Researcher: The target is the DNA breaking-rejoining protein of Acinetobacter rudis.

Target sequence: MKKVFSTICIGIAMLSSNDICAKVIEKQISFNKGSTGSQLNDKLTGYDSIQYTLYAKADQLLSFNITSTNNLAKINIYSPGDRPGSAEALYRDSTSGDIILPKTGAYTIQIYQMRNSARRGGTVKYNLNLSVVDYD

Starting nanobody: EVQLVESGGGLVQPGGSLRLSCAASGRTFIIYALGWFRQAPGQEREFVALIDNSDGSPDYSDSAKGRFTISRDNAKNTVYLQMNSLKPEDTGVYFCAAETIEGPYTDYWGQGTQVTVSS

Modelled complex:
Amino acid sequence: MKKVFSTICIGIAMLSSNDICAKVIEKQISFNKGSTGSQLNDKLTGYDSIQYTLYAKADQLLSFNITSTNNLAKINIYSPGDRPGSAEALYRDSTSGDIILPKTGAYTIQIYQMRNSARRGGTVKYNLNLSVVDYD
Amino acid sequence: EVQLVESGGGLVQPGGSLRLSCAASGRTFIIYALGWFRQAPGQEREFVALIDNSDGSPDYSDSAKGRFTISRDNAKNTVYLQMNSLKPEDTGVYFCAAETIEGPYTDYWGQGTQVTVSS
């Protein structure tokens, strides 16, 4: 899995930009050969988020479930071509679900924590289970 | 887009009071909550207070409880932070922040207003 870091800064020029900006941690998902699923463990602090990219085909069934410290982690899912923050989502503020995928391409699975904990700089550990299977 | 403009900072003696204002403009209908963070030199930005746009529920940090009151003027998309019993440790730049419906934490921040508490 490759990690790409991007930092989003809004309206701040006082110090180093990375001192006051939420981090968006980008990762790609690939399944082990012969596997249709993945189990991912990581953590989030404050306003940071993790964005997984998952390539999948139209009409496949995506299933997901996340567990986390005090149930604080949440998931948004976006279709190919959409990006977080400005586009409609297939799922918002969710912990589990199933969906027959509408498009072939790269999906974004975004993990973040509830705002009350994020405001306070909280740390949440999570376990994410994903599967993509053909659906007839 | 959302723009945030703060005002009301200044120099005050310990035990004094200040009232900060933050006016939101632009696509204000996307705002879930408005509030305040602060940053002292060499320190990380910390949460102070925030008010929910839907029901007006306030959320305060431990350091703000009992001394600071956040309020909102719904018609003007403006929030106020009344700061009483100010202490030197309250010194810092106070930033208005808007939490929005756009993806998690695509938040907007003002430019900041300086609050200095010094004897």
């Amino acid at each position: 899995m490759k990690k790409v870091f991007s930092t989003i800064c809004i309206g701040i020029a006082m110090l180093s930009s990375n001192d006051i900006c939420a981090k968006v941690i980008e990762k790609q998902i690939s399944f082990n050969k012969g596997s249709t699923g993945s189990q991912l463990n990581d953590k989030l602090t404050g306003y940071d988020s993790i964005q997984y990219t998952l390539y999948a085909k139209a009409d496949q069934l995506l299933s997901f479930n996340i567990t986390s410290t005090n149930n604080l982690a949440k998931i948004n899912i976006y279709s190919p071509g959409d990006r977080p923050g400005s586009a409609e989502a297939l799922y918002r503020d969710s912990t589990s679900g199933d969906i027959i995928l509408p498009k072939t391409g790269a999906y974004t699975i975004q993990i973040y924590q509830m705002r009350n904990s994020a405001r306070r700089g909280g740390t949440v550990k999570y376990n994410l289970n994903l599967s993509v299977v053909d659906y007839d | 887009e959302v723009q945030l403009v703060e005002s009301g900072g200044g120099l005050v003696q310990p035990g004094g009071s200040l009232r900060l204002s933050c006016a939101a403009s632009g696509r204000t209908f996307i705002i879930y909550a408005l509030g305040w963070f602060r940053q002292a030199p060499g320190q990380e930005r910390e949460f102070v207070a925030l008010i929910d746009n839907s029901d007006g529920s306030p959320d305060y940090s431990d350091s703000a409880k009992g001394r600071f009151t956040i309020s909102r003027d719904n018609a003007k998309n403006t929030v106020y932070l009344q700061m009483n019993s100010l202490k030197p440790e309250d010194t810092g730049v106070y930033f208005c922040a808007a939490e929005t419906i756009e993806g998690p934490y695509t938040d907007y921040w003002g430019q900041g207003t300086q609050v200095t508490v010094s004897s």

Modeller: Every structure and binding effect here is a computer prediction, not a measurement.

Researcher: Numbering each chain sequentially, the first mutation is D to E at binder position 59, in CDR2. D59 forms salt bridges with the target's R119 and R120. What happens?

Modeller: Computed binding goes down sharply, and the nanobody has no reliable placement on the target. Glutamate keeps the charge but is one carbon longer, so these salt bridges probably depend on exact reach.

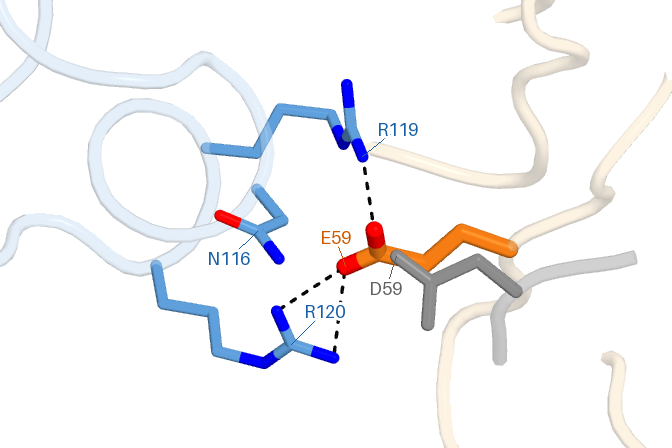
D to E at position 59 near target N116, R119 and R120, with the old side chain gray, the new one orange and target residues blue. In every panel, a dashed line is a polar contact in that particular model; the text follows the consensus of the predictions, so the two can differ.

Researcher: What about T to V at position 100 with Y to L at 108, both in CDR3? T100 has a backbone hydrogen bond to target R115, and Y108 grazes target I10.

Modeller: This is a far poorer predicted binder than the starting design. Its position on the target is uncertain, so contacts don't explain the loss, and neither mutation can be singled out.

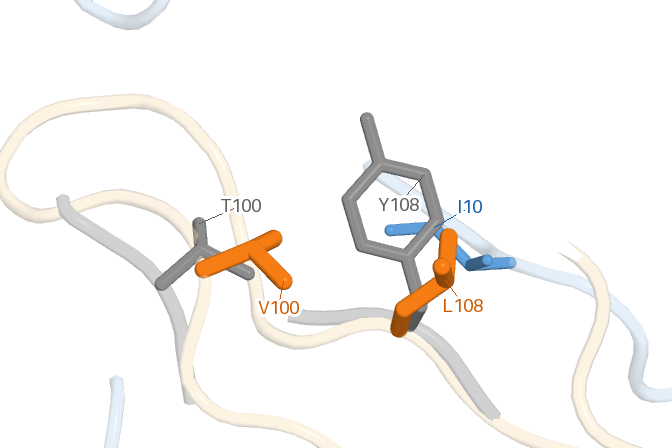
T to V at position 100 and Y to L at 108, overlaid on the earlier pose near target I10.

Researcher: And Y to S at position 32, in CDR1, with E to R at 99, in CDR3? Y32 has no consistent contact. E99 hydrogen-bonds to target Y47 and forms salt bridges with R115 and R119.

Modeller: Predicted affinity is much lower than at the start, with no dependable pose. An arginine facing two target arginines would probably be repelled, though the serine may contribute too.

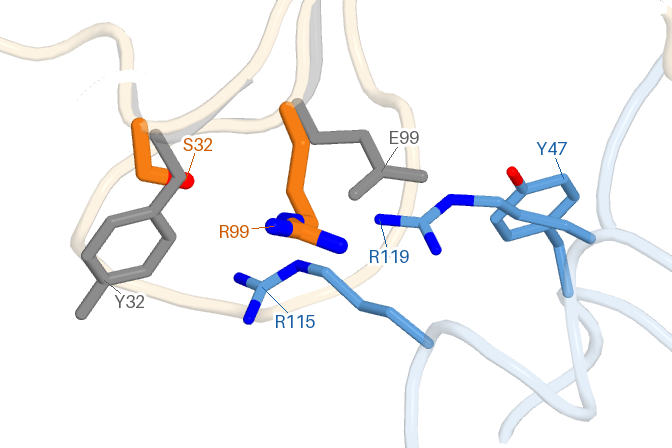
Y to S at position 32 and E to R at 99, with target Y47, R115 and R119.

Researcher: L50, in CDR2, rests against target R119. How does L to W at position 50 fare?

Modeller: It is expected to reduce affinity, and no clear binding arrangement emerges. The indole ring may be too bulky for the space beside that arginine.

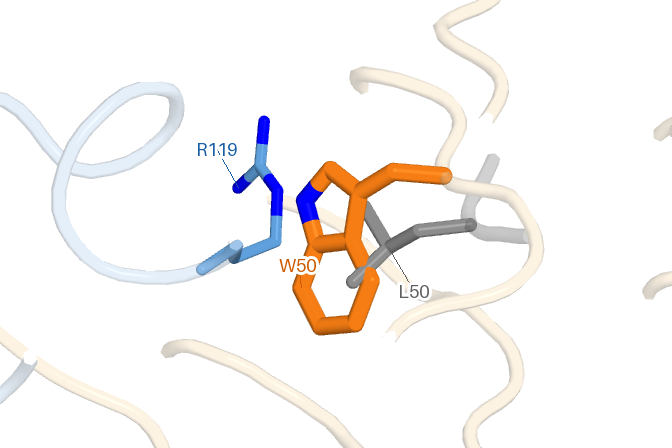
L to W at position 50, beside target R119.

Researcher: Next is E to G at position 99 with P to S at 104, in CDR3. E99 pairs with target R115 and R119, while P104 lies against target Q110 and Y112.

Modeller: The pair is predicted to weaken binding and leaves the pose unsettled. Losing the salt bridges or loosening the loop could each be responsible.

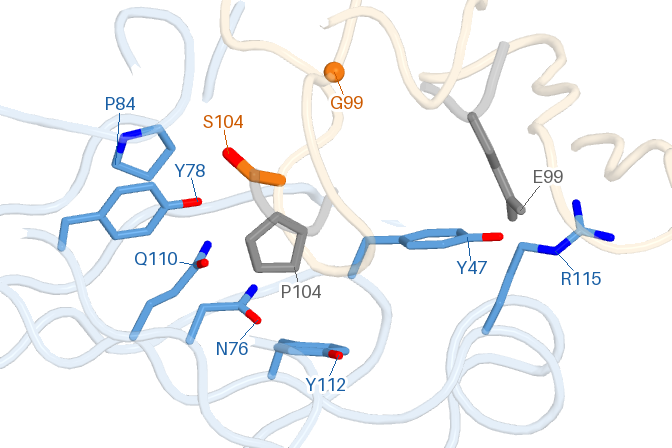
E to G at position 99 and P to S at 104, with target residues including Y47, Q110, Y112 and R115.

Researcher: What does D to I at position 59 do, where the aspartate bridges target R119 and R120?

Modeller: Computed binding goes far down, so the starting design remains the best design so far. No trustworthy pose appears. Isoleucine cannot form salt bridges, and alongside the glutamate result this suggests that both charge and length matter.

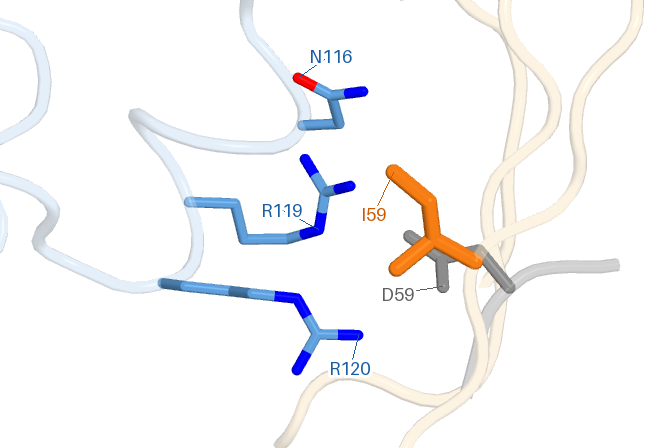
D to I at position 59, near target N116, R119 and R120.

Researcher: E102, in CDR3, only brushes target G85. What comes of E to Y at position 102?

Modeller: Predicted affinity is much higher, making this the best design so far. Y102 lies against target R92 and the nanobody shifts. I101 and G103 gain backbone hydrogen bonds to target R115 and N76 respectively, and P104 reaches target S49. An aromatic ring offers arginine a broad, flat surface, which plausibly helps seat the whole loop.

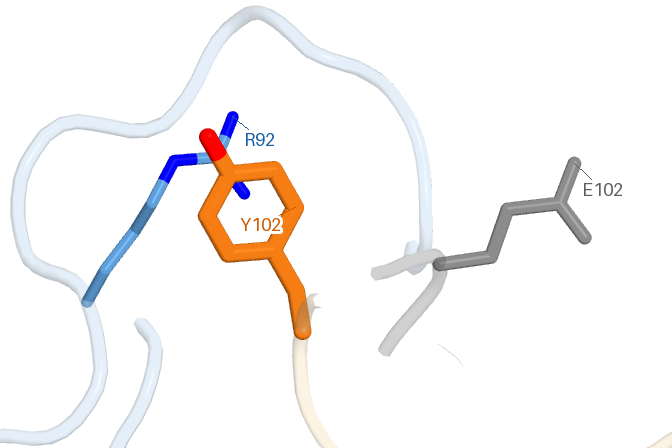
E to Y at position 102 beside target R92, with the old binder overlaid on the new pose.

Researcher: Keeping Y102, what about I to L at position 101 with G to L at 103? Those residues make the backbone hydrogen bonds to target R115 and N76.

Modeller: That is a poorer predicted binder than the best design so far. The pose moves, both leucines make only glancing contacts, and Y102 trades target R92 for G85. Y105 also loses target M114. A side chain at 103 may displace the loop, but this design can't separate the mutations.

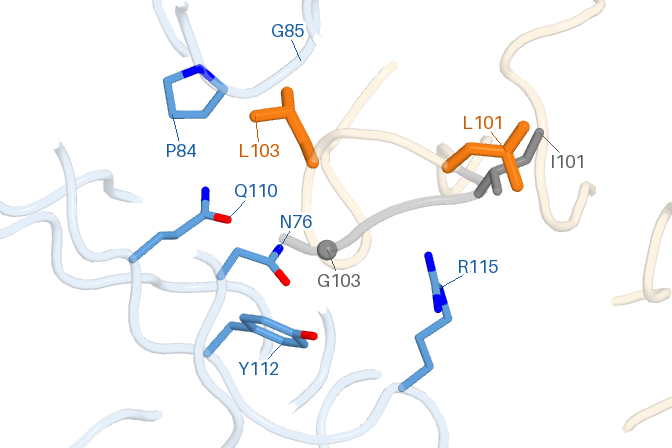
I to L at position 101 and G to L at 103, with target residues including N76, G85 and R115.

Researcher: Suppose G to L at position 103 comes with T to D at 100 instead. G103 bonds to target N76 and T100 to target R115, both through backbone.

Modeller: This is expected to reduce affinity greatly. Without a credible pose, contacts offer no explanation. An extra acid in this arginine-facing loop is evidently not enough to carry the pair.

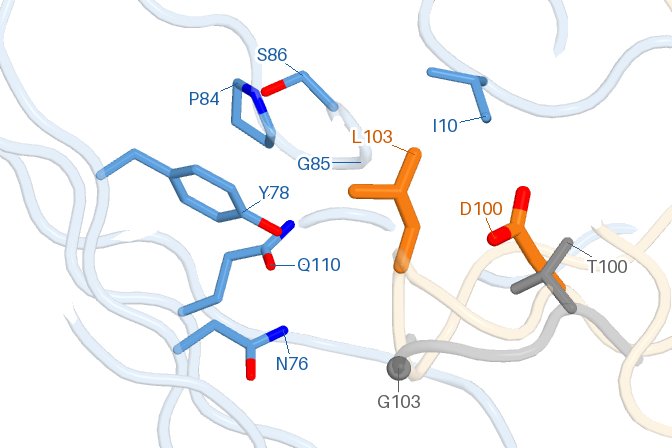
T to D at position 100 and G to L at 103, overlaid on the earlier pose, with target residues including I10, N76 and Q110.

Researcher: What of L to Q at position 50, the leucine against target R119?

Modeller: Computed binding goes down steeply, and the nanobody can't be placed with confidence. Since tryptophan also loses, the site seems to prefer a medium-sized nonpolar side chain, perhaps to cover the arginine's hydrocarbon stem.

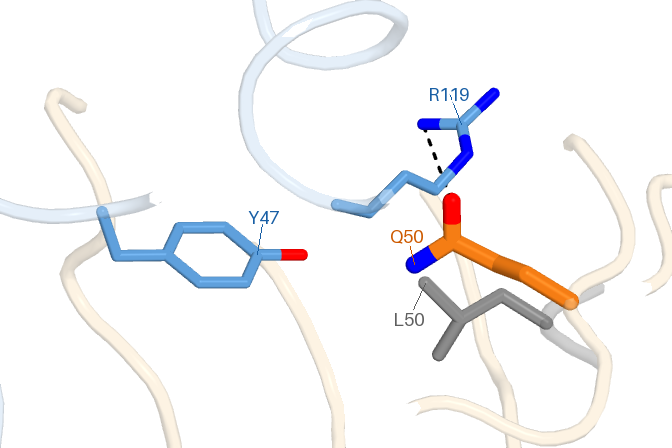
L to Q at position 50, with target Y47 and R119.

Researcher: And I to L at position 101 alone, where I101 has its backbone hydrogen bond to target R115?

Modeller: Predicted affinity is about the same, so the mutation isn't kept. L101 makes the same bond, as might be expected when a contact depends on backbone and the side chains are so alike.

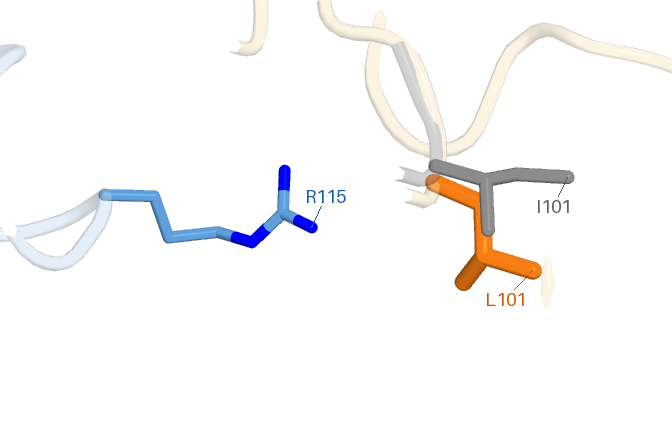
I to L at position 101, beside target R115.

Researcher: Another design combines I to L at position 101 with D to V at 107, in CDR3. I101 bonds to target R115, and D107 sits against target I10.

Modeller: Together they are predicted to strengthen binding, and both join Y102 in the best design so far. L101 keeps its bond, and in a shifted pose V107 meets target Y47, while E99 loses some packing against target R119. Because L101 alone is neutral, the valine likely brings the gain by giving the tyrosine ring a nonpolar neighbour.

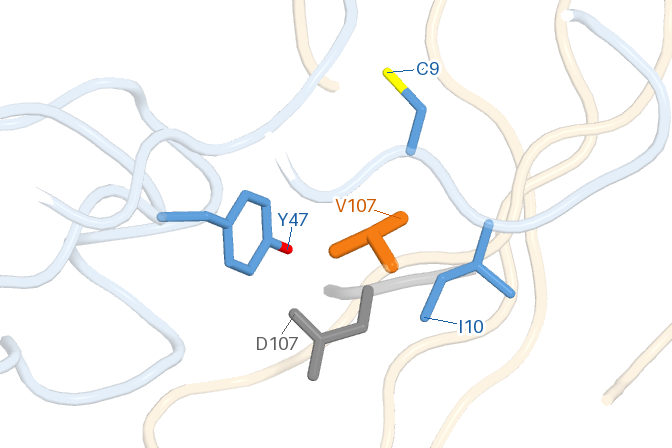
D to V at position 107, with target C9, I10 and Y47.

Researcher: On that background, what does G to L at position 103 do alone? G103 still bonds to target N76.

Modeller: Predicted affinity is lower. L103 keeps the bond and touches target Y112, and E99 regains its packing against target R119. But the pose shifts, parting Y105 from target M114 and T106 from target I10. Glycine's small size or flexibility probably lets the rest of the loop fit.

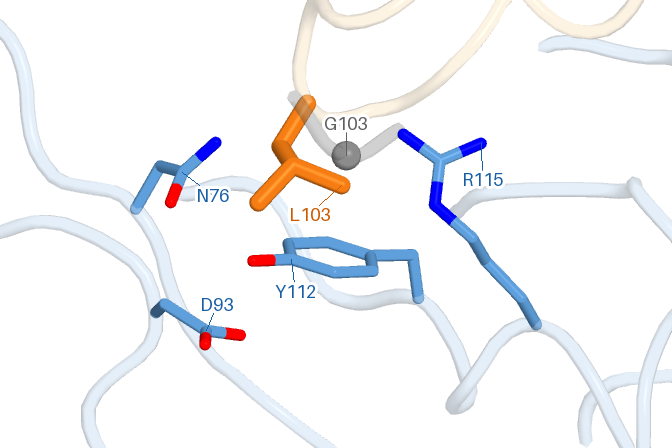
G to L at position 103, with target N76, D93, Y112 and R115.

Researcher: How about I to D at position 30, in CDR1, with P to T at 58, in CDR2? Neither has a lasting target contact.

Modeller: Computed binding is essentially unchanged, and neither is carried forward. The new residues also stay clear of the target, which likely explains the indifference.

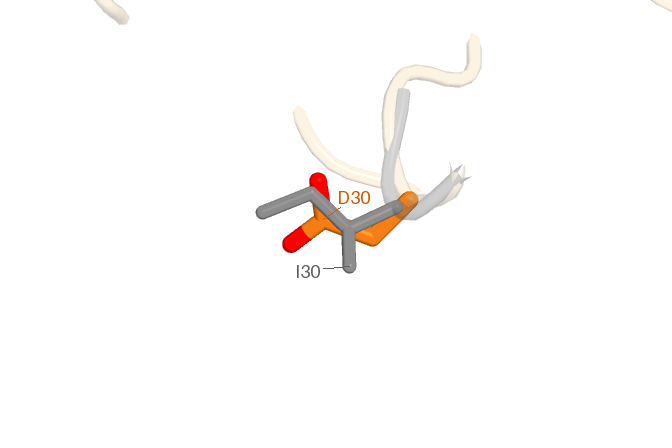
I to D at position 30, with no target residue close enough to draw.

Researcher: Take A to G at position 33, in CDR1, with G to L at 103. A33 just reaches target R119, and G103 bonds to target N76.

Modeller: The combination is predicted to weaken binding. G33 has no stable contact, and L103 merely skims target N76 and nearby residues. P104 loses target S49 and Y105 loses target M114. The leucine could account for the drop, given its effect alone.

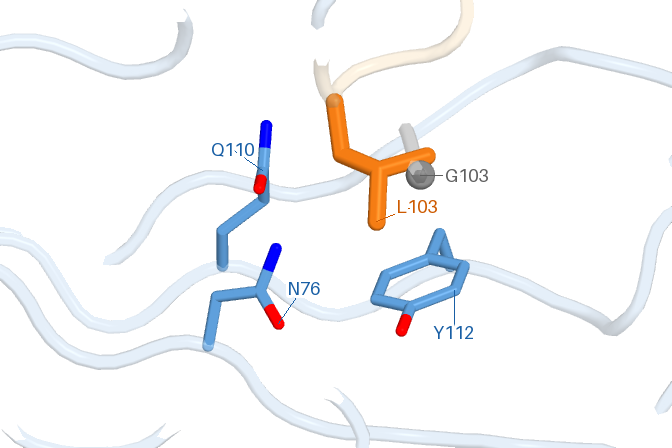
G to L at position 103, with target N76, Q110 and Y112.

Researcher: P104 nestles against target S49, Q110 and Y112. What follows from P to W at position 104?

Modeller: Computed binding goes down. Tryptophan keeps target Q110 but exchanges S49 and Y112 for V24, Q51, P84 and G85, and L101 loses its bond to target R115. The large ring may reach new surface at the cost of the loop's fit.

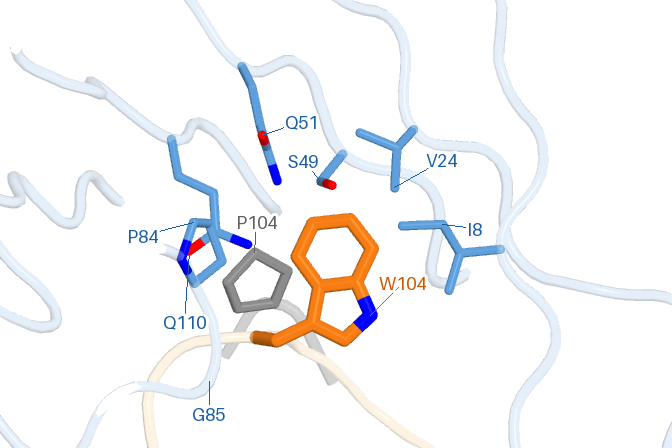
P to W at position 104, with target residues including V24, S49, Q51 and Q110.

Researcher: And P to K at position 104 with Y to L at 105? P104 contacts target S49, Q110 and Y112, and Y105 contacts target Y47, Y112, M114 and R115.

Modeller: That is a much poorer predicted binder. K104 keeps proline's partners and L105 loses only M114, but the pose shifts. Target R115 gains a salt bridge to binder D52 while losing its bonds to E99, T100 and L101. Disrupting that network is the likely cost, though either mutation could cause it.

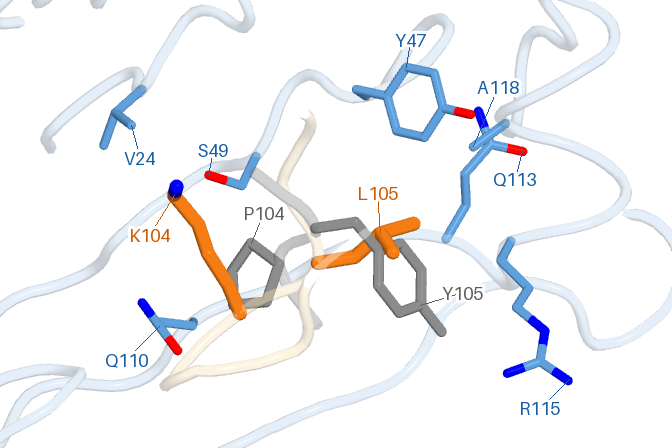
P to K at position 104 and Y to L at 105, with target residues including Y47, S49, Q110 and R115.

Researcher: Which design is best overall?

Modeller: The one with I to L at position 101, E to Y at 102 and D to V at 107. Its predicted affinity is much higher than the starting design's, and its interface is modelled with moderate confidence.

Final sequence: EVQLVESGGGLVQPGGSLRLSCAASGRTFIIYALGWFRQAPGQEREFVALIDNSDGSPDYSDSAKGRFTISRDNAKNTVYLQMNSLKPEDTGVYFCAAETLYGPYTVYWGQGTQVTVSS

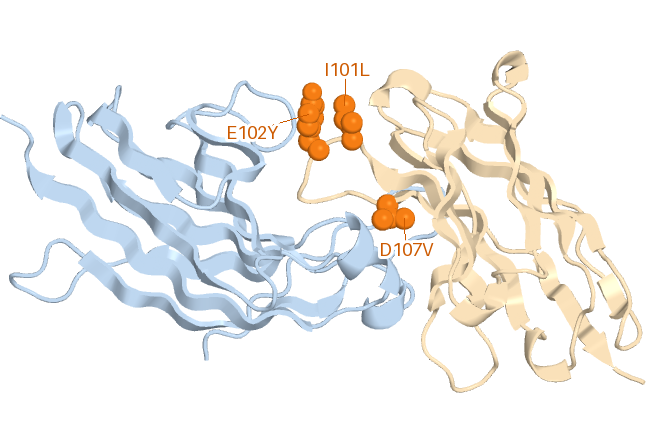
The whole final complex, with the target pale blue, the binder pale orange and side chains that differ from the start as orange spheres.

Researcher: So what does this target want from a binder?

Modeller: The predictions favor precisely placed acids facing its arginines: a short D59 for target R119 and R120, and E99 for R115 and R119. Medium-sized, nonpolar L50 supports the R119 contact, while backbone bonds at binder positions 100 and 101 hold R115, with isoleucine or leucine serving at 101.

Further along CDR3, they favor a tyrosine at 102 against target R92, glycine at 103, compact proline at 104 and a small hydrophobic residue at 107 against target Y47. Y105 has broad contacts and looks worth keeping, though, like E99 and T100, it is never mutated alone. They disfavor lengthening or neutralizing D59, a bulky or polar residue at 50, large side chains at 103 or 104, and changes that pull the loop away from target R115.